# Fitting a nanobody to a helical patch on a tail terminator

An exposed protein surface that mixes oily and charged groups poses an awkward chemical problem. A binder gains by covering the nonpolar side chains, but any charge it strips of water needs a new partner. The target here, a tail terminator from Actinomycetes, offers such a surface: a largely helical patch with tryptophan, phenylalanine and valine near aspartate, glutamate and lysine. Every structure and outcome below comes from a prediction model, with no binding measured.

Target sequence, possibly one domain of the protein: MRPFVFGDAEASVLAYLRDKMPELASGTDFPVTEPSAPYLVVRRYGGNYRPPAIDYARFSIETWCTSRSLAQDTLQAALGWLFVAHLENRTYTALDGTLLPRITKVFVESGPQYFPDGVSTEHRWISTVAVYMRALESHEP

Starting nanobody: QVQLVESGGGLVQAGGSLRLSCAASGSLSSSTPIGWYRQAPGKQRELVAAILYKDETEYADSVKGRFTLSRDNAKNTVYLQMNSLKPEDTAVYYCNVLEQPGYWGQGTQVTVSS

The predicted pose of the binder on its target:
Amino acid sequence: MRPFVFGDAEASVLAYLRDKMPELASGTDFPVTEPSAPYLVVRRYGGNYRPPAIDYARFSIETWCTSRSLAQDTLQAALGWLFVAHLENRTYTALDGTLLPRITKVFVESGPQYFPDGVSTEHRWISTVAVYMRALESHEP
Amino acid sequence: QVQLVESGGGLVQAGGSLRLSCAASGSLSSSTPIGWYRQAPGKQRELVAAILYKDETEYADSVKGRFTLSRDNAKNTVYLQMNSLKPEDTAVYYCNVLEQPGYWGQGTQVTVSS
Repeated sequence: MRPFVFGDAEASVLAYLRDKMPELASGTDFPVTEPSAPYLVVRRYGGNYRPPAIDYARFSIETWCTSRSLAQDTLQAALGWLFVAHLENRTYTALDGTLLPRITKVFVESGPQYFPDGVSTEHRWISTVAVYMRALESHEP
Repeated sequence: QVQLVESGGGLVQAGGSLRLSCAASGSLSSSTPIGWYRQAPGKQRELVAAILYKDETEYADSVKGRFTLSRDNAKNTVYLQMNSLKPEDTAVYYCNVLEQPGYWGQGTQVTVSS
């Protein structure tokens, strides 16, 4: 068996959500300029590598909007797509052509919570999820 | 409390069609994500179809193109139209709220004969 290489779990989750919600602006950090439409942020905050091939990754998923209810609805829609992510067989690629790891299982650790930021005037909703990612098999010469 | 009741199963020959119903017996939001699951003897229950926020749908590869979900909000019911049925579709079919499947009903048996 060839050794496995962990891929970018943040990029994988983000690529999946962008594929399913193409009109939703998203990233791994809040943009410098506050967006007028809903914006989704995915951040990995922890987890464990579980050899030989499983990355157990923990994420915060947050949404921002000038409308409180639209920020909440957007988060709920994103969580809905994450619940069915294991049905997706498409493999995503990074901009440099590197294959991204597949999402194999998702658990919600905490449901949507209203959590306004003291600096921004926009509304924020946050949820935390755990995601199992399958590492990609490396090739050997 | 909201309970979901499955119905519409039966015996059908391969290539046939059935429509399953998932009716709520209480107040259910028209945007609540609902999943259809199936369990064949000796196998784990698997999600085969889901209707999501704004009626977006997703299907397992094994049923994609053959099964279609729809929602009738006036009747508080989600339908699973199953076409081109195969013997491997034989299972007990269940519906549940996707986010927190806290309980399972009796399900509805679908049997596809060759």

Numbering runs sequentially along each chain and follows no antibody scheme. The nanobody's second binding loop, CDR2, initially lies against the target's Asp73, Ala77, Gly80, Trp81 and Val84, while CDR3 meets Phe83. In the framework, Leu47 rests on the target's His86 and Leu87, and Asp61 hydrogen bonds to its Asn89.

All mutations are in the nanobody. Each variant is made from and compared with the parent sequence, meaning the best design so far.

## Glutamate 56 to lysine

Glu56, in CDR2, lies against the target's Trp81, and lysine reverses its charge. The variant comes out far behind in the prediction, with no reliable placement on the target. Lysine often sits well against aromatic rings, so the Trp81 contact does not explain why this parent takes the mutation badly.

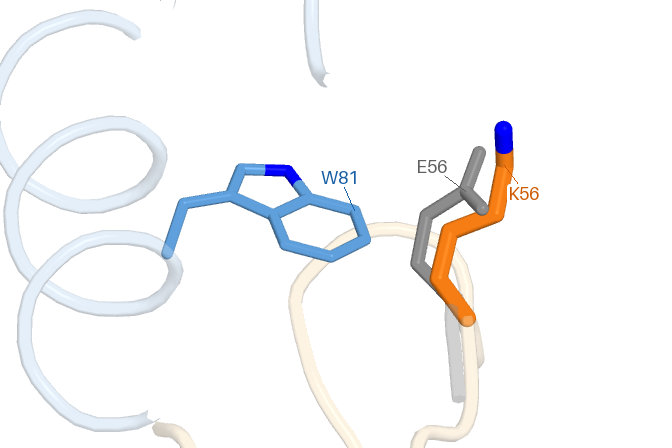
Glutamate 56 to lysine beside Trp81, with the old side chain gray, the new one orange and the target blue. In every panel, a dashed line is a polar contact in that particular model; a bond that most other predictions lack is treated as absent in the text.

## Glutamate 99 to tyrosine

In CDR3, Glu99 leans on the target's Phe83. With tyrosine there, predicted affinity falls, and the binding mode becomes uncertain. Pairing two rings sounds attractive, but tyrosine may be too bulky for this spot.

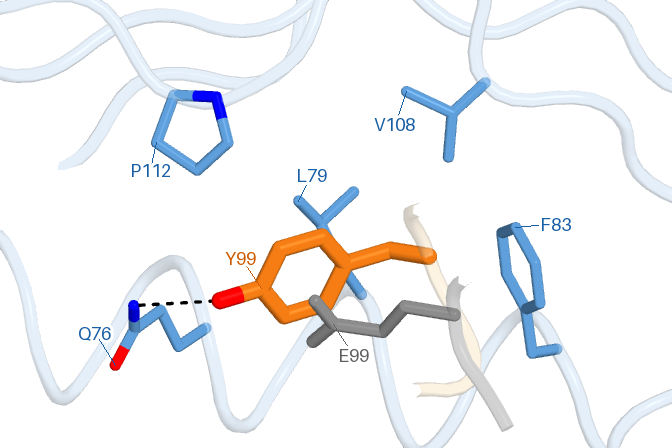
Glutamate 99 to tyrosine, with the target's Leu79, Phe83 and Val108.

## Glutamate 56 to arginine

This mutation puts a broad, flat cation in place of the glutamate touching the target's Trp81. Predicted affinity drops sharply, and no dependable complex emerges. Both positive residues fare poorly in this parent, possibly because the target's Lys20 is nearby, though the effect may depend on the surrounding sequence.

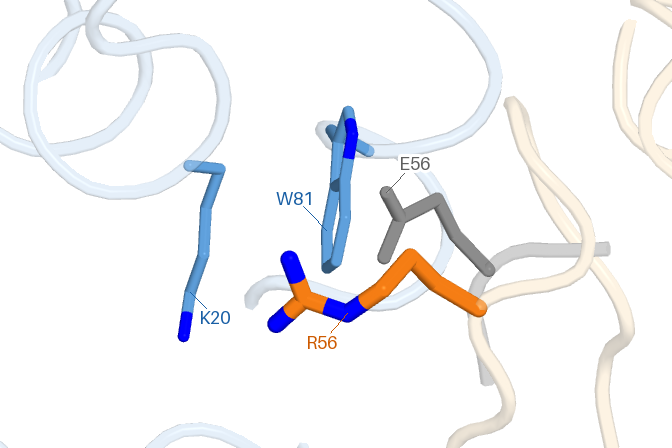
Glutamate 56 to arginine, with the target's Lys20 and Trp81.

## Tyrosine 53 to phenylalanine, tyrosine 59 to serine, glutamate 99 to histidine

Tyr53 in CDR2 hydrogen bonds to the target's Asp73 and lies against both Asp73 and Ala77. Tyr59 grazes Leu87, and Glu99 meets Phe83. The variant comes out behind in the prediction, its position unresolved. Phenylalanine lacks tyrosine's hydrogen-bonding hydroxyl, and histidine brings another ring to position 99, but their effects cannot be separated from the serine's.

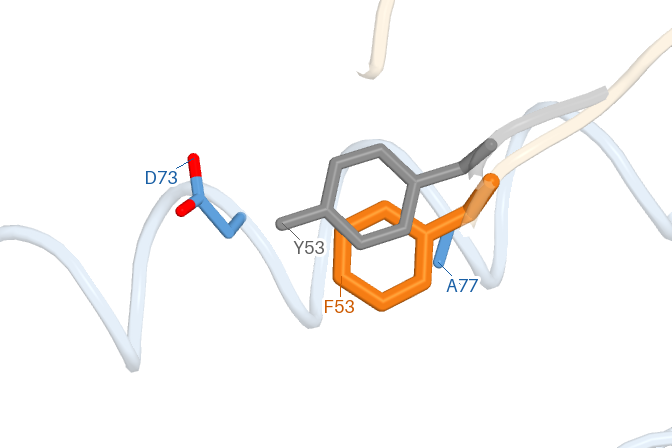
Tyrosine 53 to phenylalanine, with the target's Asp73 and Ala77.

## Leucine 52 to isoleucine, glutamate 56 to glutamine, leucine 98 to lysine, glutamate 99 to arginine

Leu52 in CDR2 nestles against the target's Gly80, Trp81 and Val84, and Glu56 also touches Trp81. Leu98 and Glu99 share Phe83. A large fall in predicted affinity follows, and the model cannot settle on a complex. Two positive charges facing a nonpolar ring's surroundings could be costly, as could the altered branching at position 52.

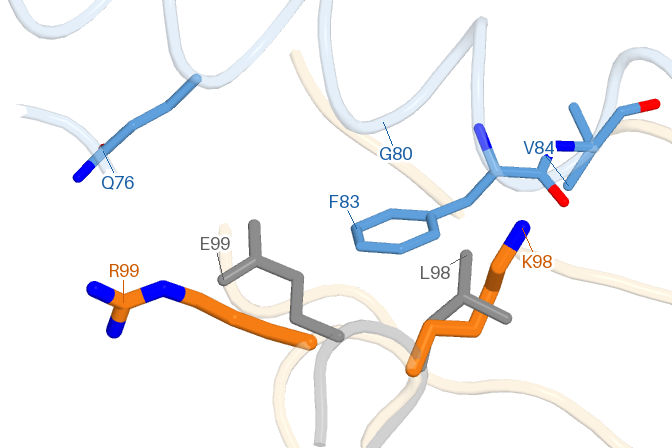
Leucine 98 to lysine and glutamate 99 to arginine, laid onto the parent's pose near the target's Gly80, Phe83 and Val84.

## Tyrosine 53 to histidine, glutamate 56 to aspartate, glutamate 58 to aspartate

Three CDR2 side chains shrink. Tyr53 meets the target's Asp73 and Ala77, and Glu56 its Trp81. Glu58 forms a salt bridge with Lys20 and lies across Trp81 and Val84, near the like-charged Glu88. The prediction puts this variant far behind, without a trustworthy pose. Aspartate keeps the charge but loses a methylene, so reduced reach is one possible cause.

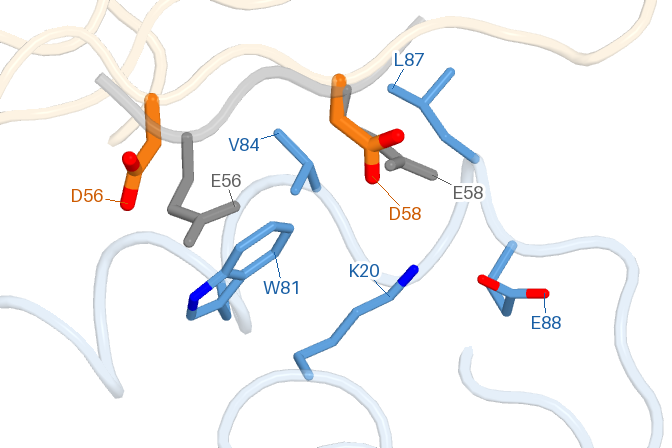
Glutamate 56 to aspartate and glutamate 58 to aspartate, with the target's Lys20, Trp81, Val84 and Glu88.

## Threonine 57 to valine, leucine 98 to asparagine, glutamate 99 to phenylalanine

Thr57 in CDR2 has no lasting contact with the target, whereas Leu98 and Glu99 both touch its Phe83. Predicted affinity falls steeply, leaving the docking in doubt. Asparagine makes a greasy contact polar and phenylalanine may crowd position 99, although neither is tested alone.

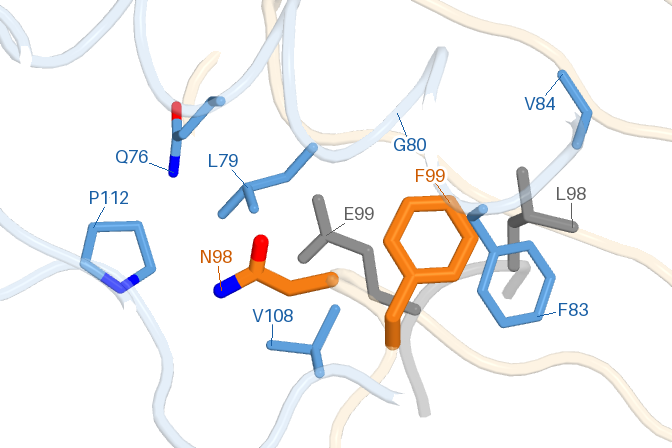
Leucine 98 to asparagine and glutamate 99 to phenylalanine, with the target's Leu79, Phe83 and Val84.

## Leucine 52 to methionine, threonine 57 to isoleucine, leucine 98 to alanine, glutamate 99 to tyrosine

Leu52 covers the target's Gly80, Trp81 and Val84, Thr57 has no regular partner, and Leu98 and Glu99 contact Phe83. This combination lands far behind in the prediction and has no clear binding mode. Tyrosine 99 is already unfavorable alone, and trimming the leucine beside it may remove useful nonpolar surface.

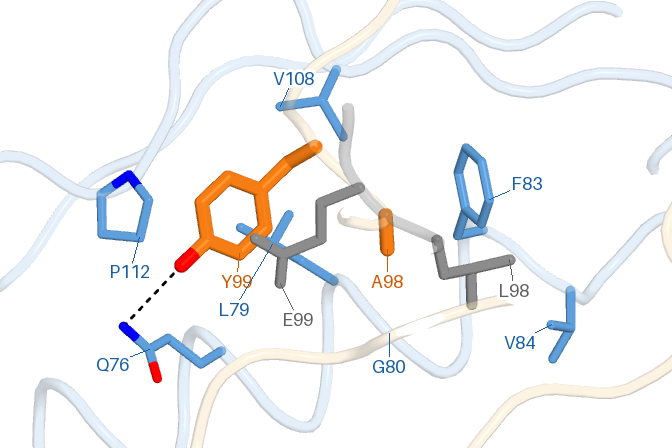
Leucine 98 to alanine and glutamate 99 to tyrosine, with the target's Gly80, Phe83 and Val108.

## Leucine 52 to valine, tyrosine 53 to aspartate, glutamate 56 to serine

These CDR2 residues line a target helix: Leu52 at Gly80, Trp81 and Val84, Tyr53 at Asp73 and Ala77, and Glu56 at Trp81. Predicted affinity again falls a long way, with no convincing complex. All three replacements are smaller and may together leave the helix poorly covered.

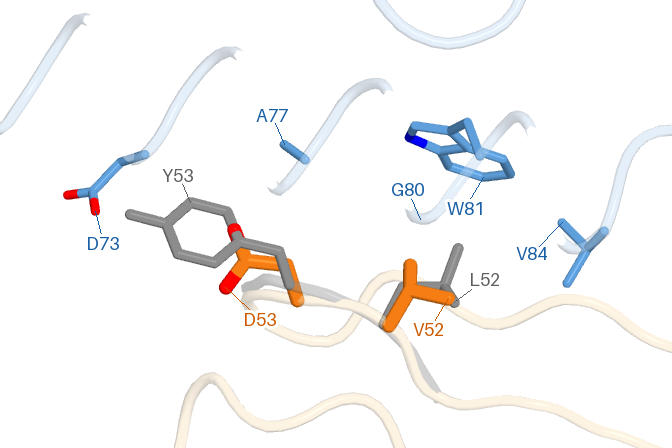
Leucine 52 to valine and tyrosine 53 to aspartate, laid onto the parent's pose by the target's Asp73, Ala77, Trp81 and Val84.

## Proline 33 to alanine

Pro33, in CDR1, makes no persistent contact with the target. The alanine variant comes out ahead in the prediction and becomes the parent sequence. Ala33 has no steady partner either, but the nanobody's Ser31 gains a hydrogen bond to the target's Gln76. Removing proline's backbone constraint probably lets the loop settle differently.

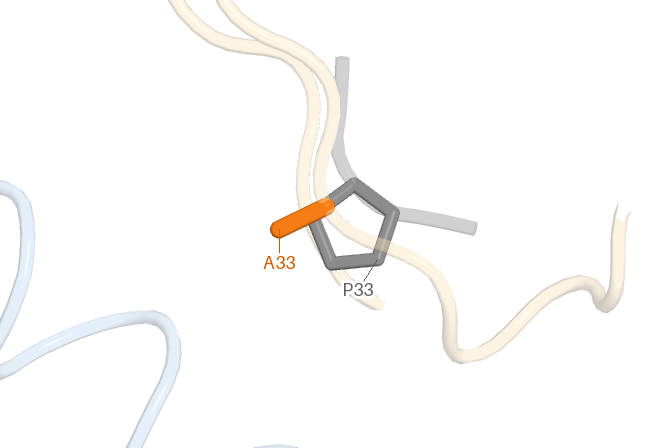
Proline 33 to alanine, with no target residue close enough to draw.

## Serine 31 to alanine

This mutation removes the hydroxyl from Ser31, which hydrogen bonds to the target's Gln76. Predicted affinity falls, so the parent is unchanged. Ala31 rests against the target's Asp73 instead, a contact that apparently does not repay the lost bond in this setting.

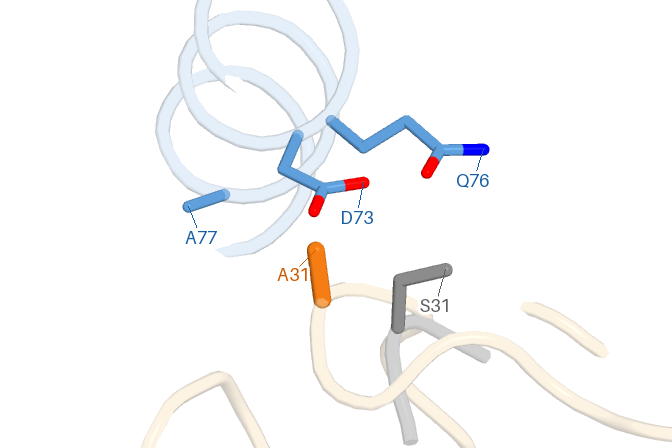
Serine 31 to alanine, with the target's Asp73, Gln76 and Ala77.

## Glutamate 56 to glutamine, glutamate 99 to glutamine, glutamine 100 to threonine, proline 101 to glycine

Glu56 touches the target's Trp81 and Glu99 its Phe83, while Gln100 and Pro101 in CDR3 have no consistent partners. The variant trails its parent in the prediction. Gln56 stays on Trp81 and Thr100 reaches the target's Phe107, but Gln99 only brushes Phe83, and Gly101 finds no partner. Ser31 loses its bond to Gln76. These losses may outweigh both the new contact and the relief of Glu58 no longer sitting near the target's Glu88.

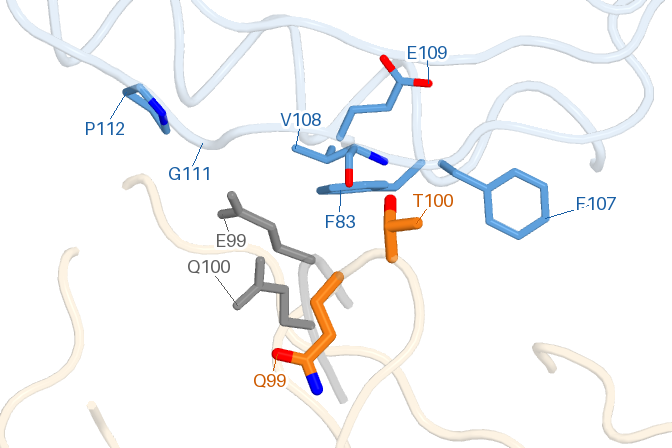
Glutamate 99 to glutamine and glutamine 100 to threonine, with the target's Phe83, Phe107 and Val108.

## Tyrosine 53 to valine

In the current parent, Tyr53 lies against the target's Asp73 and Ala77 without its earlier hydrogen bond. Valine sends predicted affinity sharply down, and the pose becomes unreliable. A short, branched side chain probably cannot reach far enough along the helix.

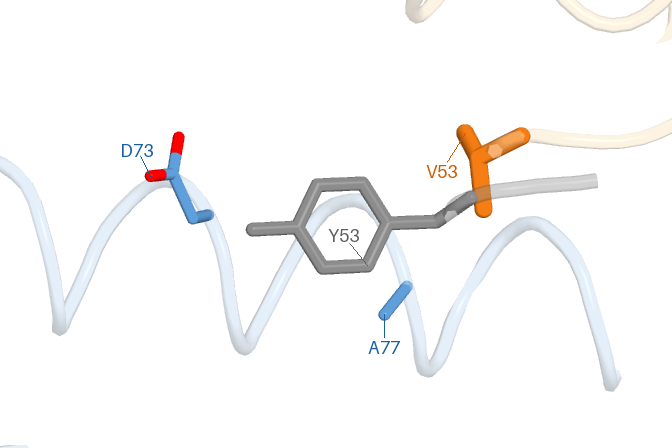
Tyrosine 53 to valine, with the target's Asp73 and Ala77.

## Serine 31 to alanine, glutamate 56 to lysine, glutamate 99 to threonine

Ser31 bonds to the target's Gln76, Glu56 touches Trp81, and Glu99 touches Phe83. Together the mutations come out ahead in the prediction, and all three are carried forward.

Ala31 now contacts Asp73 and Gln76, and Lys56 lies on Trp81. Thr99 meets Leu79 as well as Phe83, while the nanobody's Leu98 gains the target's Gly80. A compact, uncharged residue at 99 plausibly lets CDR3 sit closer. The other two mutations each fare worse alone, but threonine is never isolated, and Lys56 now has Ala33 in its background. A mutation's effect can depend on its company.

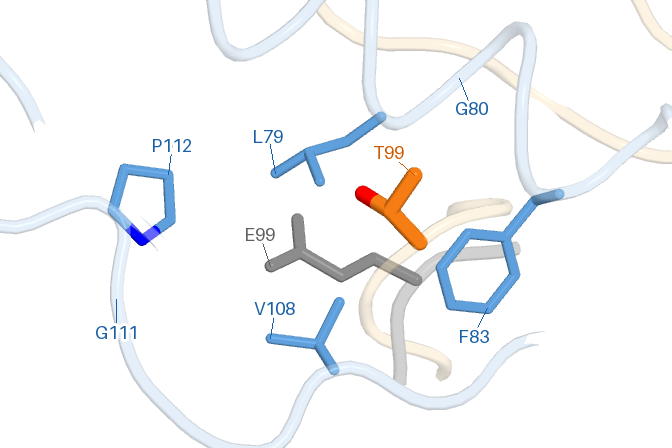
Glutamate 99 to threonine, with the target's Leu79, Gly80 and Phe83.

## Tyrosine 53 to glutamate, lysine 56 to histidine, tyrosine 59 to arginine, threonine 99 to valine

Tyr53 now rests on the target's Ala77 and Lys56 on Trp81. Tyr59 skims Leu87, and Thr99 contacts Leu79 and Phe83. Predicted affinity rises, making this the new parent sequence.

Glu53 keeps the Ala77 contact and adds a hydrogen bond to Trp81, whose ring NH can donate to a carboxylate. His56, Arg59 and Val99 retain their predecessors' partners, and the nanobody's Gln100 gains the target's Val108. Valine resembles threonine with a methyl replacing the hydroxyl, which should suit nonpolar neighbors. The credit belongs to the set.

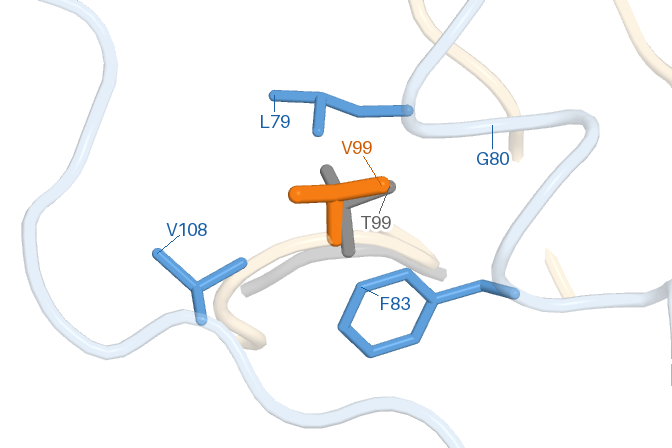
Threonine 99 to valine, with the target's Leu79, Phe83 and Val108.

## Alanine 33 to glycine, leucine 52 to glutamine, arginine 59 to tyrosine

Ala33 lightly touches the target's Gly80, and Arg59 its Leu87, while Leu52 sits against Gly80, Trp81 and Val84. The variant finishes far behind in the prediction, with no credible docking. A polar amide on that nonpolar patch is a likely cause, though glycine may also loosen CDR1.

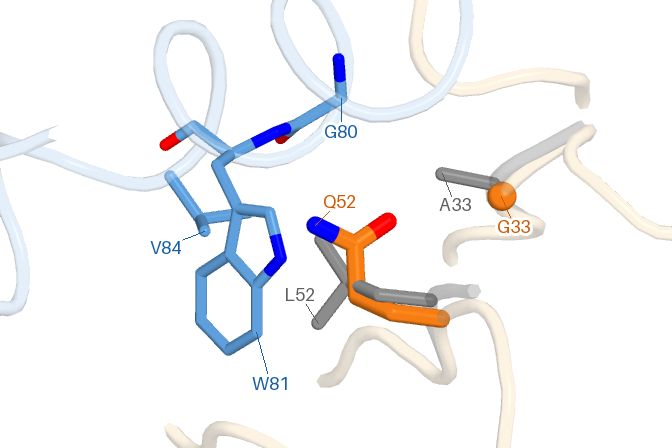
Alanine 33 to glycine and leucine 52 to glutamine, with the target's Gly80, Trp81 and Val84.

## The resulting design

The best design overall carries Ala31, Ala33, Glu53, His56, Arg59 and Val99. It comes out far ahead of the start in the prediction, with a confidently modelled interface.

Its sequence: QVQLVESGGGLVQAGGSLRLSCAASGSLSSATAIGWYRQAPGKQRELVAAILEKDHTERADSVKGRFTLSRDNAKNTVYLQMNSLKPEDTAVYYCNVLVQPGYWGQGTQVTVSS

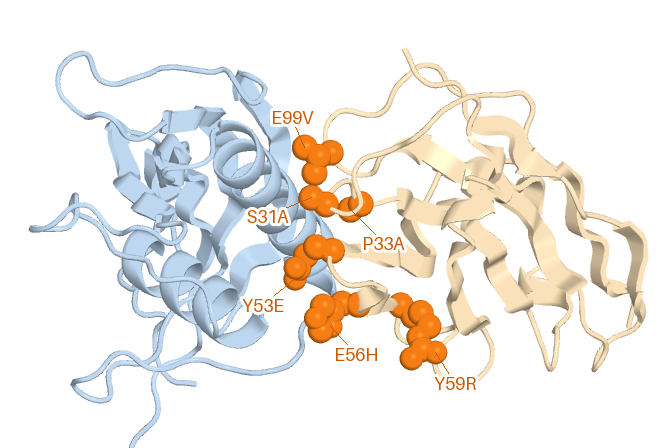
The final complex, with the target pale blue, the nanobody pale orange and side chains that differ from the start as orange spheres.

## What this target wants from a binder

The predictions favor close nonpolar cover of the target's Leu79, Gly80, Trp81, Phe83 and Val84. The nanobody supplies it through leucines at 52 and 98 and a small, branched, uncharged residue at 99. Every variant replacing either leucine falls far behind in the prediction, though always alongside other mutations.

Around that core, the favored design uses polar side chains with enough reach. Glu53 hydrogen bonds to the target's Trp81, and His56 and Glu58 lie against that ring. At the rim, the nanobody's Ser29 and Thr32 hydrogen bond to Asp73 and Gln76 respectively, and its Lys54 forms a salt bridge with Glu23. Alanine is preferred over proline at 33, probably for its effect on loop shape.

The predictions argue against rings at 99, valine at 53, and shortening several CDR2 side chains at once. Positions 31 and 56 depend on context, so mutations there are best judged in the sequence that will carry them.